# Shaping a nanobody against Pcc1

The binding site on the transcription factor Pcc1 from Spizellomycetales poses a mixed chemical problem. Its helices expose aliphatic and aromatic side chains alongside polar and acidic ones, so a binder must cover oily surface without stranding charges or hydrogen-bonding groups.

Target sequence: MSTLAHTVTINIPFPDTRLATIAQQVLSVDKELKAAECQKEMNVEGTSLVVTIRGVSVRVVRTAVSSFLDFAGLVVNTMEAFGEDEPR

Starting nanobody: QVQLQESGGGLVQAGGSLRLSCAASGSISGILAMGWYRQAPGKEREFVAGIFVNGYILYADSVKGRFTISRDNDTVYLQMNSLKPEDTAVYYCAALLPSRRGRRRVRIYWGQGTQVTVSS

Here is the predicted structure of the unmutated complex.
């Protein structure tokens, strides 16, 4: 993957590993449109979801990170609506 | 914008089964998840089961192993087996969509509810 030289890593903390795993699985539906230009990997580490985005340029990575964070916010808020531990 | 039509509720003896259906119509192209909540008299509305757009499924602990949620296009089903009197409630279908008020905010649309009564 020598052409994907630009990397950003995002750590998203969750209250527990179960929630991080759910988030990983739901967020995996967002596939890259141009895999030769941008790739995304997600791993659950402890209670956190660790997301690594690699791309061919800073512009590609910046766009992918922005899109990912928007979708992740929607997913987290959807999970909150479903998994009511204690809203307050 | 989004209309939800539930069906399938009714009266059933403990140990019995019911299948609820919820058809979504209207501006549904942005649905993030659909699911079921329930509200018993004197209690708060509580989550029962949900299915995300990618097919991932969540259940409340109280229904795991007895209830099964599934989706066929824009219709979501809840198969309820081994019903108990404590499952008696109004069951509401919910659809969760992005809100116009923010890039990461979610709006919930609700159905009118369908009564499930489990007699002992």
């Amino acid at each position: 993957m020598s052409t994907l030289a630009h990397t950003v890593t995002i750590n998203i903390p969750f209250p527990d590993t179960r929630l991080a795993t759910i988030a990983q699985q739901v967020l995996s539906v967002d596939k890259e449109l141009k895999a030769a230009e941008c790739q995304k990997e997600m791993n659950v580490e402890g209670t956190s979801l660790v997301v690594t985005i690699r791309g061919v340029s800073v512009r590609v990575v910046r766009t992918a990170v922005s899109s990912f964070l928007d979708f992740a916010g929607l997913v987290v808020n959807t999970m909150e609506a479903f998994g009511e531990d204690e809203p307050r | 914008q989004v209309q939800l039509q539930e069906s399938g509720g009714g009266l059933v003896q403990a140990g019995g089964s019911l299948r609820l259906s919820c058809a979504a119509s209207g501006s549904i192209s942005g649905i993030l998840a659909m699911g079921w909540y329930r509200q018993a008299p004197g209690k708060e509305r509580e989550f029962v089961a949900g299915i995300f757009v990618n097919g991932y499924i969540l259940y409340a602990d109280s229904v795991k192993g007895r209830f099964t949620i599934s989706r066929d296009n824009d219709t979501v089903y809840l198969q309820m087996n081994s019903l108990k009197p404590e499952d008696t409630a109004v069951y509401y279908c919910a659809a969760l969509l992005p809100s116009r008020r923010g890039r990461r905010r979610v709006r919930i649309y609700w159905g009118q509810g369908t009564q499930v009564t489990v007699s002992s």

All structures and binding effects here are computed estimates, not measurements. Numbering is sequential along each chain, without an antibody scheme. Every change was made in the nanobody, and each mutant was built on and compared with the best design so far, called the template.

## 1. p.Ala33Glu

Ala33, in CDR1, rested against target Phe82. The glutamate mutant was predicted to be a worse binder than the template. No reliable pose emerged, perhaps because these surroundings could not accommodate a charge beside the ring.

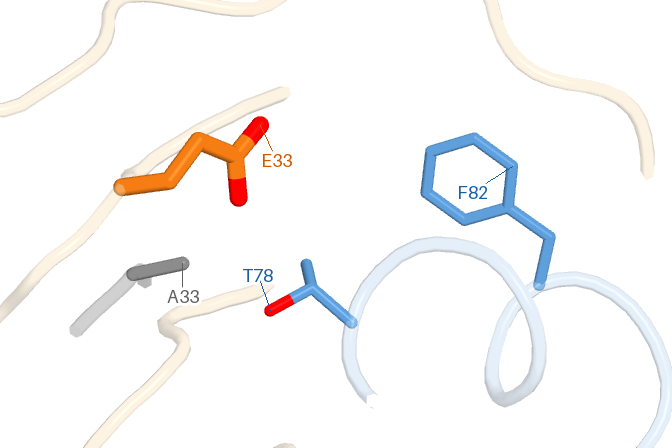
Close-up of p.Ala33Glu with target Thr78 and Phe82, showing the old side chain in gray, the new in orange and target residues in blue. Only one of the repeated predictions is pictured each time, with dashes for its possible hydrogen bonds; the text follows the consensus of the predictions, so the two can differ.

## 2. p.Ala33Tyr, p.Phe52Tyr and p.Ile108Val

Ala33 touched target Phe82, CDR2's Phe52 lay against target Val26, Thr78, Met79 and Phe82, and CDR3's Ile108 grazed target Ala81. Benchmarked against the template, this mutant ranked lower for predicted binding. Its placement was uncertain. The tyrosines may have crowded the site, but no change was isolated.

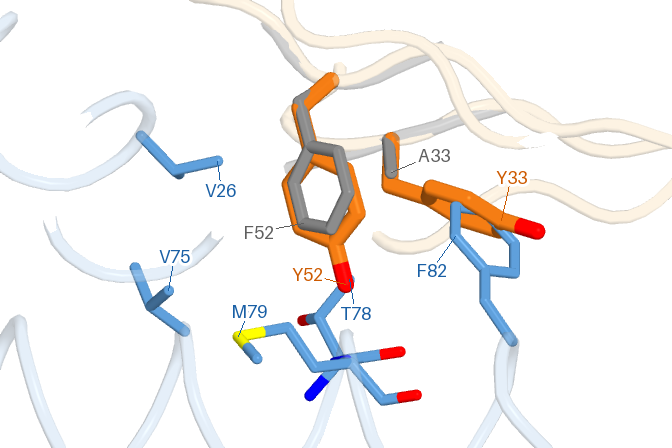
Changes p.Phe52Tyr and p.Ala33Tyr, overlaid on the template's pose near target Val26, Thr78, Met79 and Phe82.

## 3. p.Arg103Glu

Arg103, in CDR3, formed a salt bridge with target Asp70. Predicted affinity stayed about the same after the charge reversal. Glu103 only brushed target Leu74, which nanobody Val106 stopped touching. The bridge seemed dispensable, possibly because neighboring Arg104 also paired with Asp70.

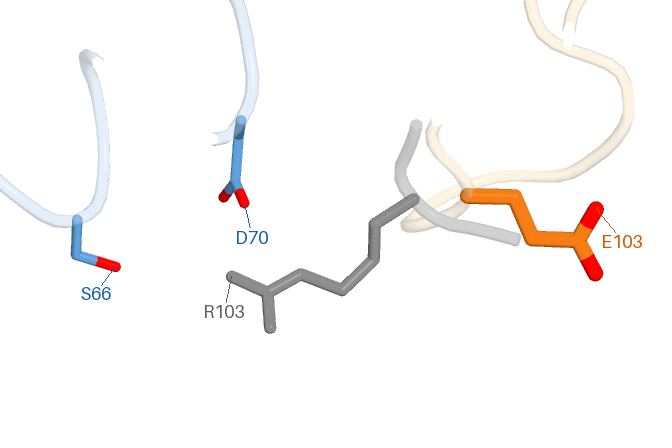
Change p.Arg103Glu beside target Ser66 and Asp70.

## 4. p.Phe52Ile, p.Asn54Val and p.Arg104Pro

Phe52 covered its hydrophobic patch, while Asn54 hydrogen-bonded to the backbone of target Gln25 and touched Val29. Arg104 lay along target Leu69, Asp70 and Gly73, and its backbone bonded to target Asn77. When these changes entered the template, modelled binding weakened. No dependable pose remained. Valine lacks asparagine's amide and proline lacks a backbone NH, so lost hydrogen bonds may have contributed.

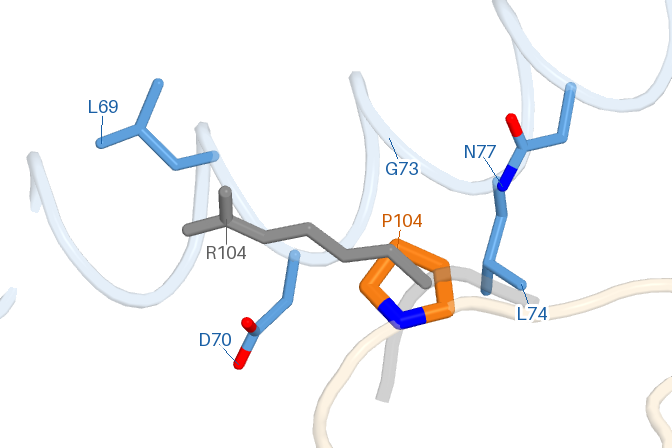
Change p.Arg104Pro with target Leu69, Asp70, Gly73 and Asn77.

## 5. p.Leu96Val

Leu96, in CDR3, contacted target Thr78 and Phe82. The computation classified this mutant as affinity-neutral. Valine kept both contacts and nanobody Ile108 settled against target Ala81, suggesting that a shorter hydrophobic group sufficed. Leucine stayed in the template.

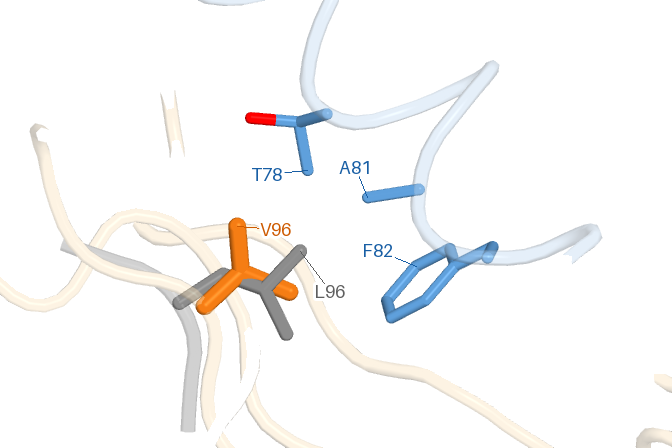
Change p.Leu96Val near target Thr78, Ala81 and Phe82.

## 6. p.Tyr56Trp

Tyr56, in CDR2, leaned on target Ile22, Gln25 and Val26. Tryptophan seemed to hurt predicted binding. The mutant could not be placed reliably, perhaps because the fused rings fitted this helix face less well than tyrosine.

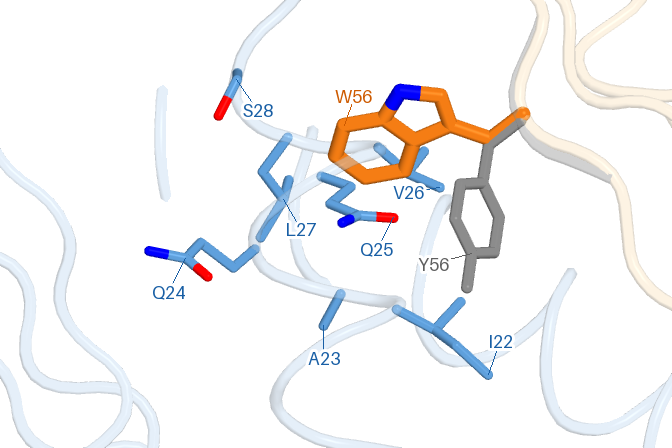
Change p.Tyr56Trp, overlaid on the template's pose beside target Ile22, Gln25 and Val26.

## 7. p.Gly35Met

Gly35 made no lasting contact with the target. The methionine mutant was a worse predicted binder than the template. Its pose was unresolved, so contacts offered no explanation, though the side chain may have taken space needed by target Phe82.

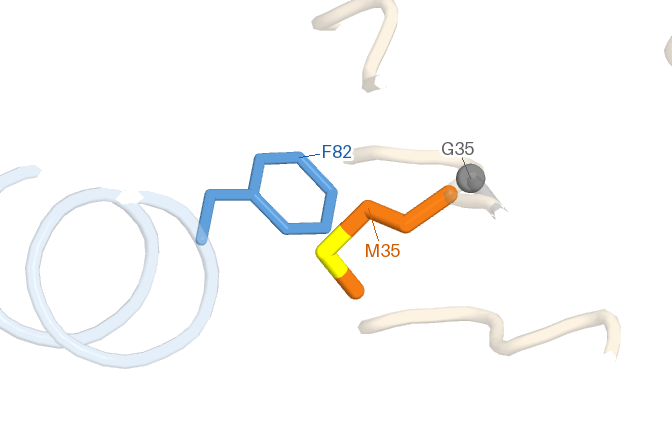
Change p.Gly35Met, overlaid on the template's pose near target Phe82.

## 8. p.Phe52Leu

Phe52 spanned target Val26, Thr78, Met79 and Phe82. Against the template, the leucine mutant ranked lower for computed binding. It had no convincing pose. Hydrophobicity alone was apparently insufficient, and the flat ring's shape probably mattered.

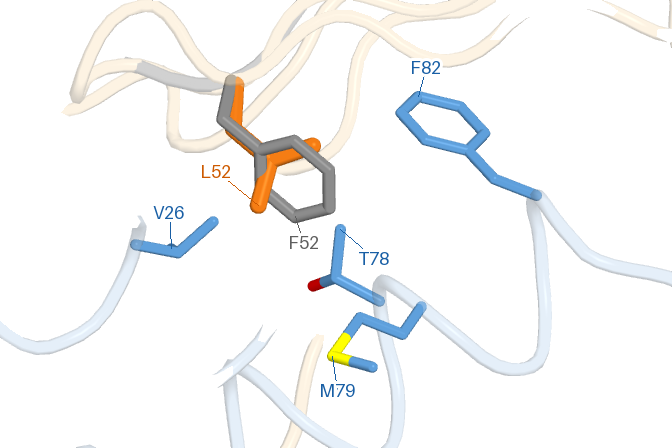
Change p.Phe52Leu, overlaid on the template's pose with target Val26, Thr78, Met79 and Phe82.

## 9. p.Tyr56Leu, p.Leu58Tyr and p.Arg104Lys

Tyr56 and Leu58 shared target Ile22, with Leu58 also reaching target Phe82, while Arg104 paired with target Asp70. Predicted affinity went down. No trustworthy pose was found. Moving the ring from position 56 to 58 may have spoiled the fit, although lysine's role could not be separated.

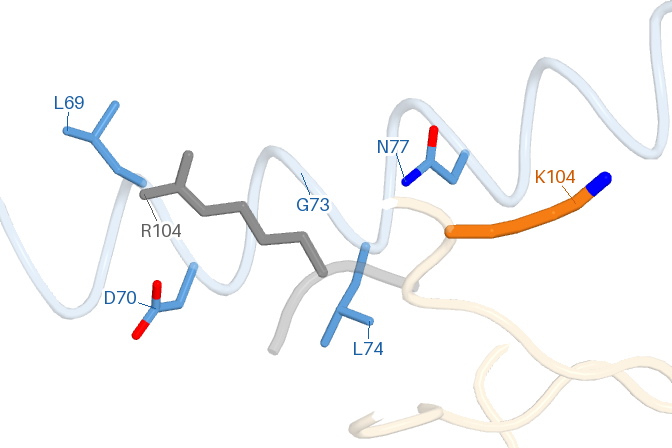
Change p.Arg104Lys, overlaid on the template's pose near target Leu69, Asp70 and Asn77.

## 10. p.Val53Phe

Val53, in CDR2, had no consistent target contact. With phenylalanine introduced, modelled binding improved greatly. The ring reached target Val26, Val29 and Phe71, probably burying hydrophobic surface that valine was too short to cover. This mutant became the template.

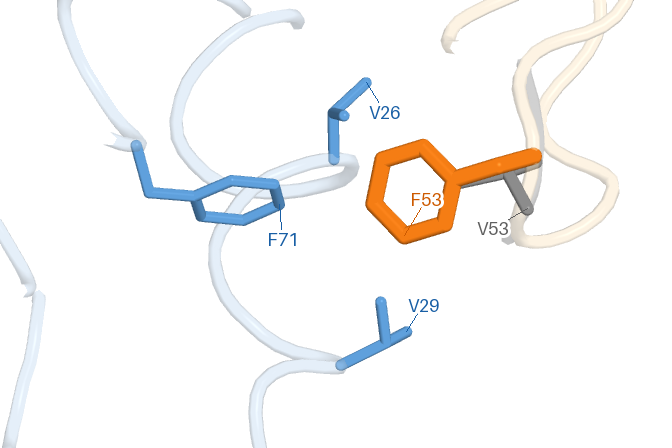
Change p.Val53Phe with target Val26, Val29 and Phe71.

## 11. p.Ala33Glu, p.Leu58Thr and p.Leu96Val

Ala33 touched target Phe82, Leu58 touched target Ile22, and Leu96 touched target Thr78 and Phe82. The prediction classed the combination as affinity-enhancing, and all three changes joined the template.

Thr58 kept Ile22 and hydrogen-bonded to target Glu84, while Val96 retained leucine's partners. Glu33 lay against target Thr78 and Phe82, despite the nearby like charge of Glu84. Nanobody Phe52 shifted from those two residues toward target Ile22, and framework Tyr37 bonded to Phe82's backbone. This rearrangement may explain why glutamate was now tolerated, but no single change could be credited.

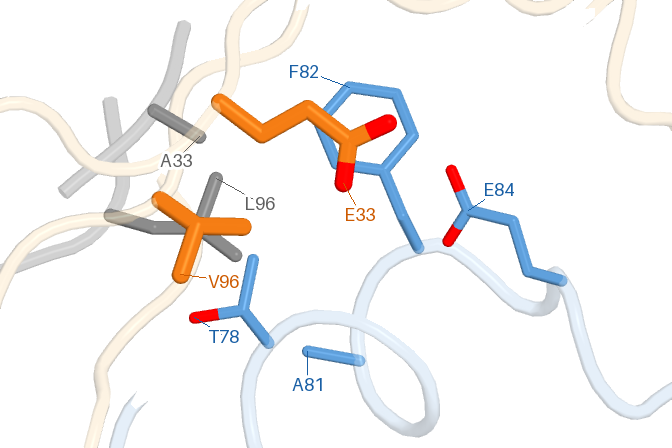
Changes p.Leu96Val and p.Ala33Glu near target Thr78, Ala81, Phe82 and Glu84.

## 12. p.Arg104Trp

Arg104 lay along target Leu69, Asp70 and Gly73, with a salt bridge to Asp70 and a backbone bond to target Asn77. Tryptophan appeared neutral for predicted binding and was not kept. It preserved the packing and backbone bond, and a new hydrogen bond to Leu69's backbone may have offset the lost bridge.

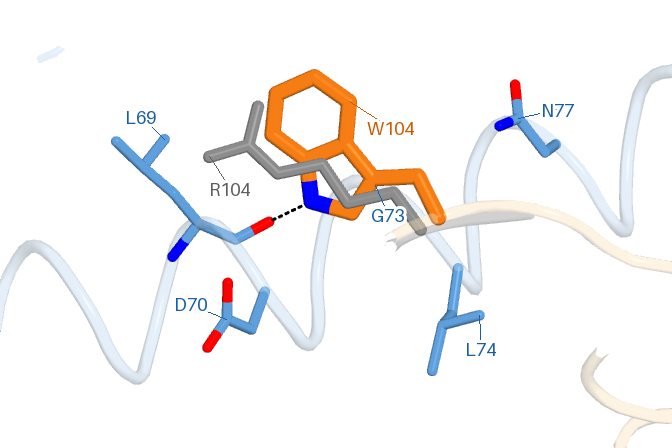
Change p.Arg104Trp with target Leu69, Asp70, Gly73 and Asn77.

## 13. p.Leu32His

Leu32, in CDR1, nestled against target Leu74 and Thr78. The histidine mutant was predicted to be a far worse binder than the template. No credible pose survived, suggesting that a rigid, polar ring suited this spot poorly.

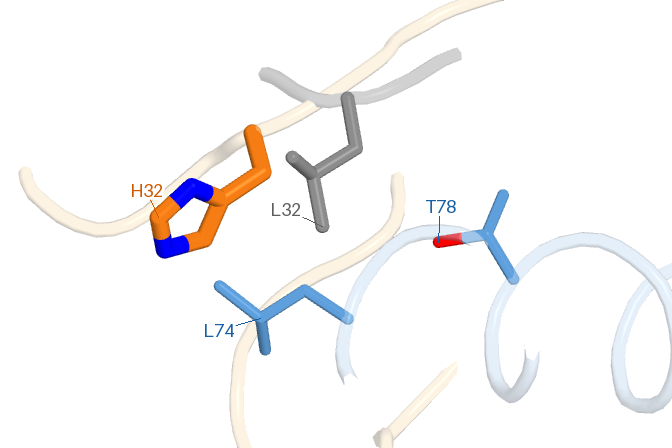
Change p.Leu32His beside target Leu74 and Thr78.

## 14. p.Tyr56Leu

Tyr56 still covered target Ile22, Gln25 and Val26. Benchmarked against the template, the leucine mutant ranked far lower for predicted binding. Its placement was unreliable. With both larger and smaller replacements faring badly, tyrosine's shape seemed closely matched to the helix.

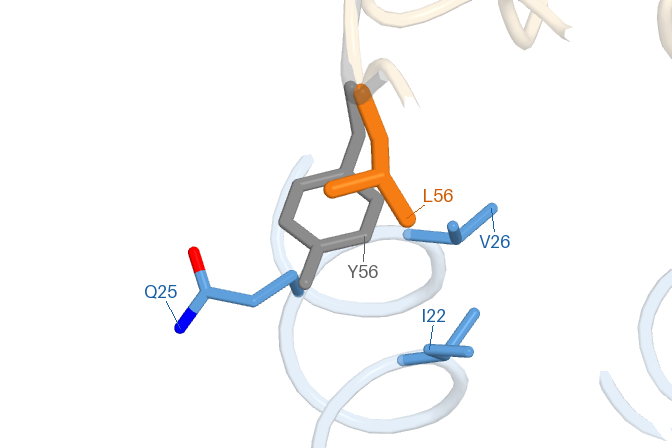
Change p.Tyr56Leu, overlaid on the template's pose near target Ile22, Gln25 and Val26.

## 15. p.Leu32Phe, p.Phe53Gly and p.Arg104Lys

Leu32 contacted target Leu74 and Thr78, Phe53 covered target Val26, Val29 and Phe71, and Arg104 bridged to target Asp70. Predicted affinity fell sharply, and no firm pose emerged. Losing the Phe53 ring was a likely cause, given mutant 10, but the other changes may have contributed.

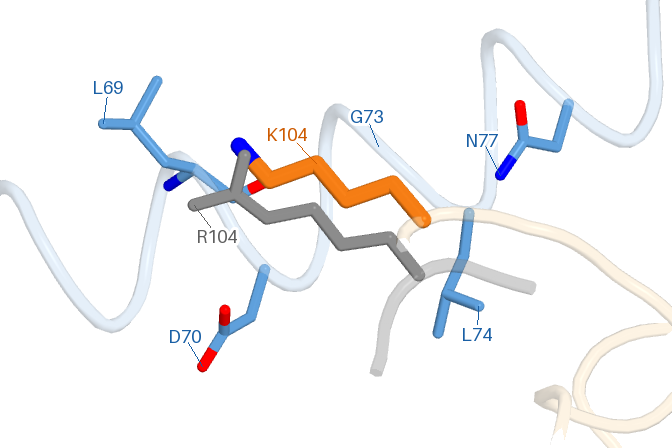
Change p.Arg104Lys with target Leu69, Asp70, Gly73 and Asn77.

## 16. p.Glu33Ala, p.Tyr56Leu and p.Thr58Ile

Glu33 touched target Thr78 and Phe82, Tyr56 lay on target Ile22, Gln25 and Val26, and Thr58 bonded to target Glu84. When these changes entered the template, modelled binding weakened greatly. Ala33 kept only Phe82, Leu56 lost Val26, and Ile58 touched Ile22 without the hydrogen bond. The leucine had been damaging alone and could account for much of the drop.

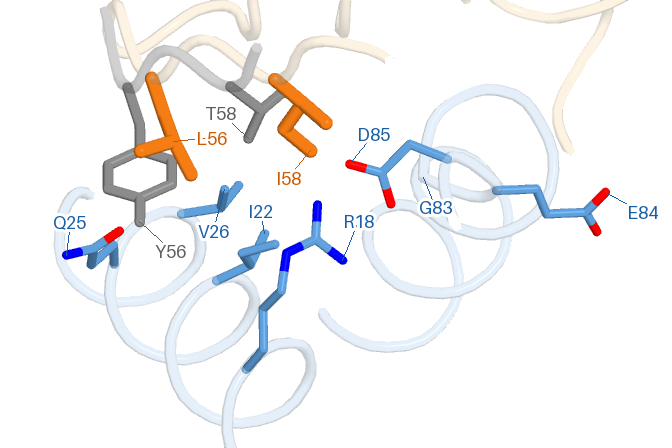
Changes p.Tyr56Leu and p.Thr58Ile near target Ile22, Gln25, Val26 and Glu84.

## 17. p.Ile108Arg

Ile108 made only glancing contact with target Ala81. The arginine mutant was classified as affinity-enhancing in the prediction and became the template. Arg108 hydrogen-bonded to Ala81's backbone, probably by reaching a carbonyl that isoleucine could not satisfy. Nanobody Val96 also gained contact with Ala81, while Glu33 and Phe47 met target Glu84.

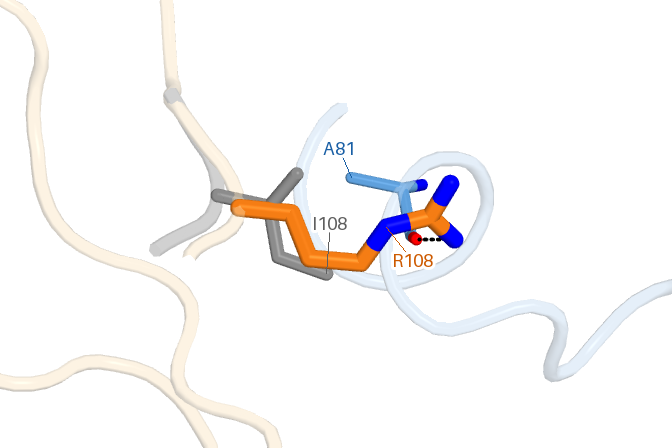
Change p.Ile108Arg beside target Ala81.

## What this target wants

Mutant 17 was the best design overall, with a confidently modelled interface and far better predicted binding than the start. It carried p.Ala33Glu, p.Val53Phe, p.Leu58Thr, p.Leu96Val and p.Ile108Arg.

Final nanobody: QVQLQESGGGLVQAGGSLRLSCAASGSISGILEMGWYRQAPGKEREFVAGIFFNGYITYADSVKGRFTISRDNDTVYLQMNSLKPEDTAVYYCAAVLPSRRGRRRVRRYWGQGTQVTVSS

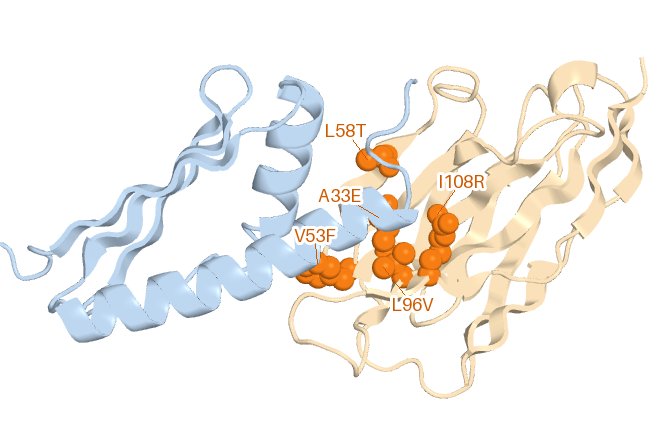
The final complex, with the target pale blue, the nanobody pale orange and side chains that differ from the start as orange spheres.

The predictions favored an aromatic CDR2, with Phe52, Phe53 and Tyr56 covering target Ile22, Val26, Val29, Phe71 and Met79. They also favored aliphatic Leu32 against target Leu74 and Thr78, and leucine or valine at 96 beside target Phe82, which framework Tyr37 and Phe47 helped enclose.

Around this core, the preferred design placed hydrogen-bond donors: Arg108 toward the backbone of target Ala81, Asn54 toward that of Gln25, and Thr58 toward target Glu84. Thr58 and Glu33 were supported only in combination. Either salt bridge to target Asp70 could be given up individually, as glutamate at 103 and tryptophan at 104 suggested.

The predictions argued against trading the CDR2 rings for aliphatic groups, enlarging Tyr56 or Gly35, placing histidine at 32, or assuming that a change behaves alike in every template.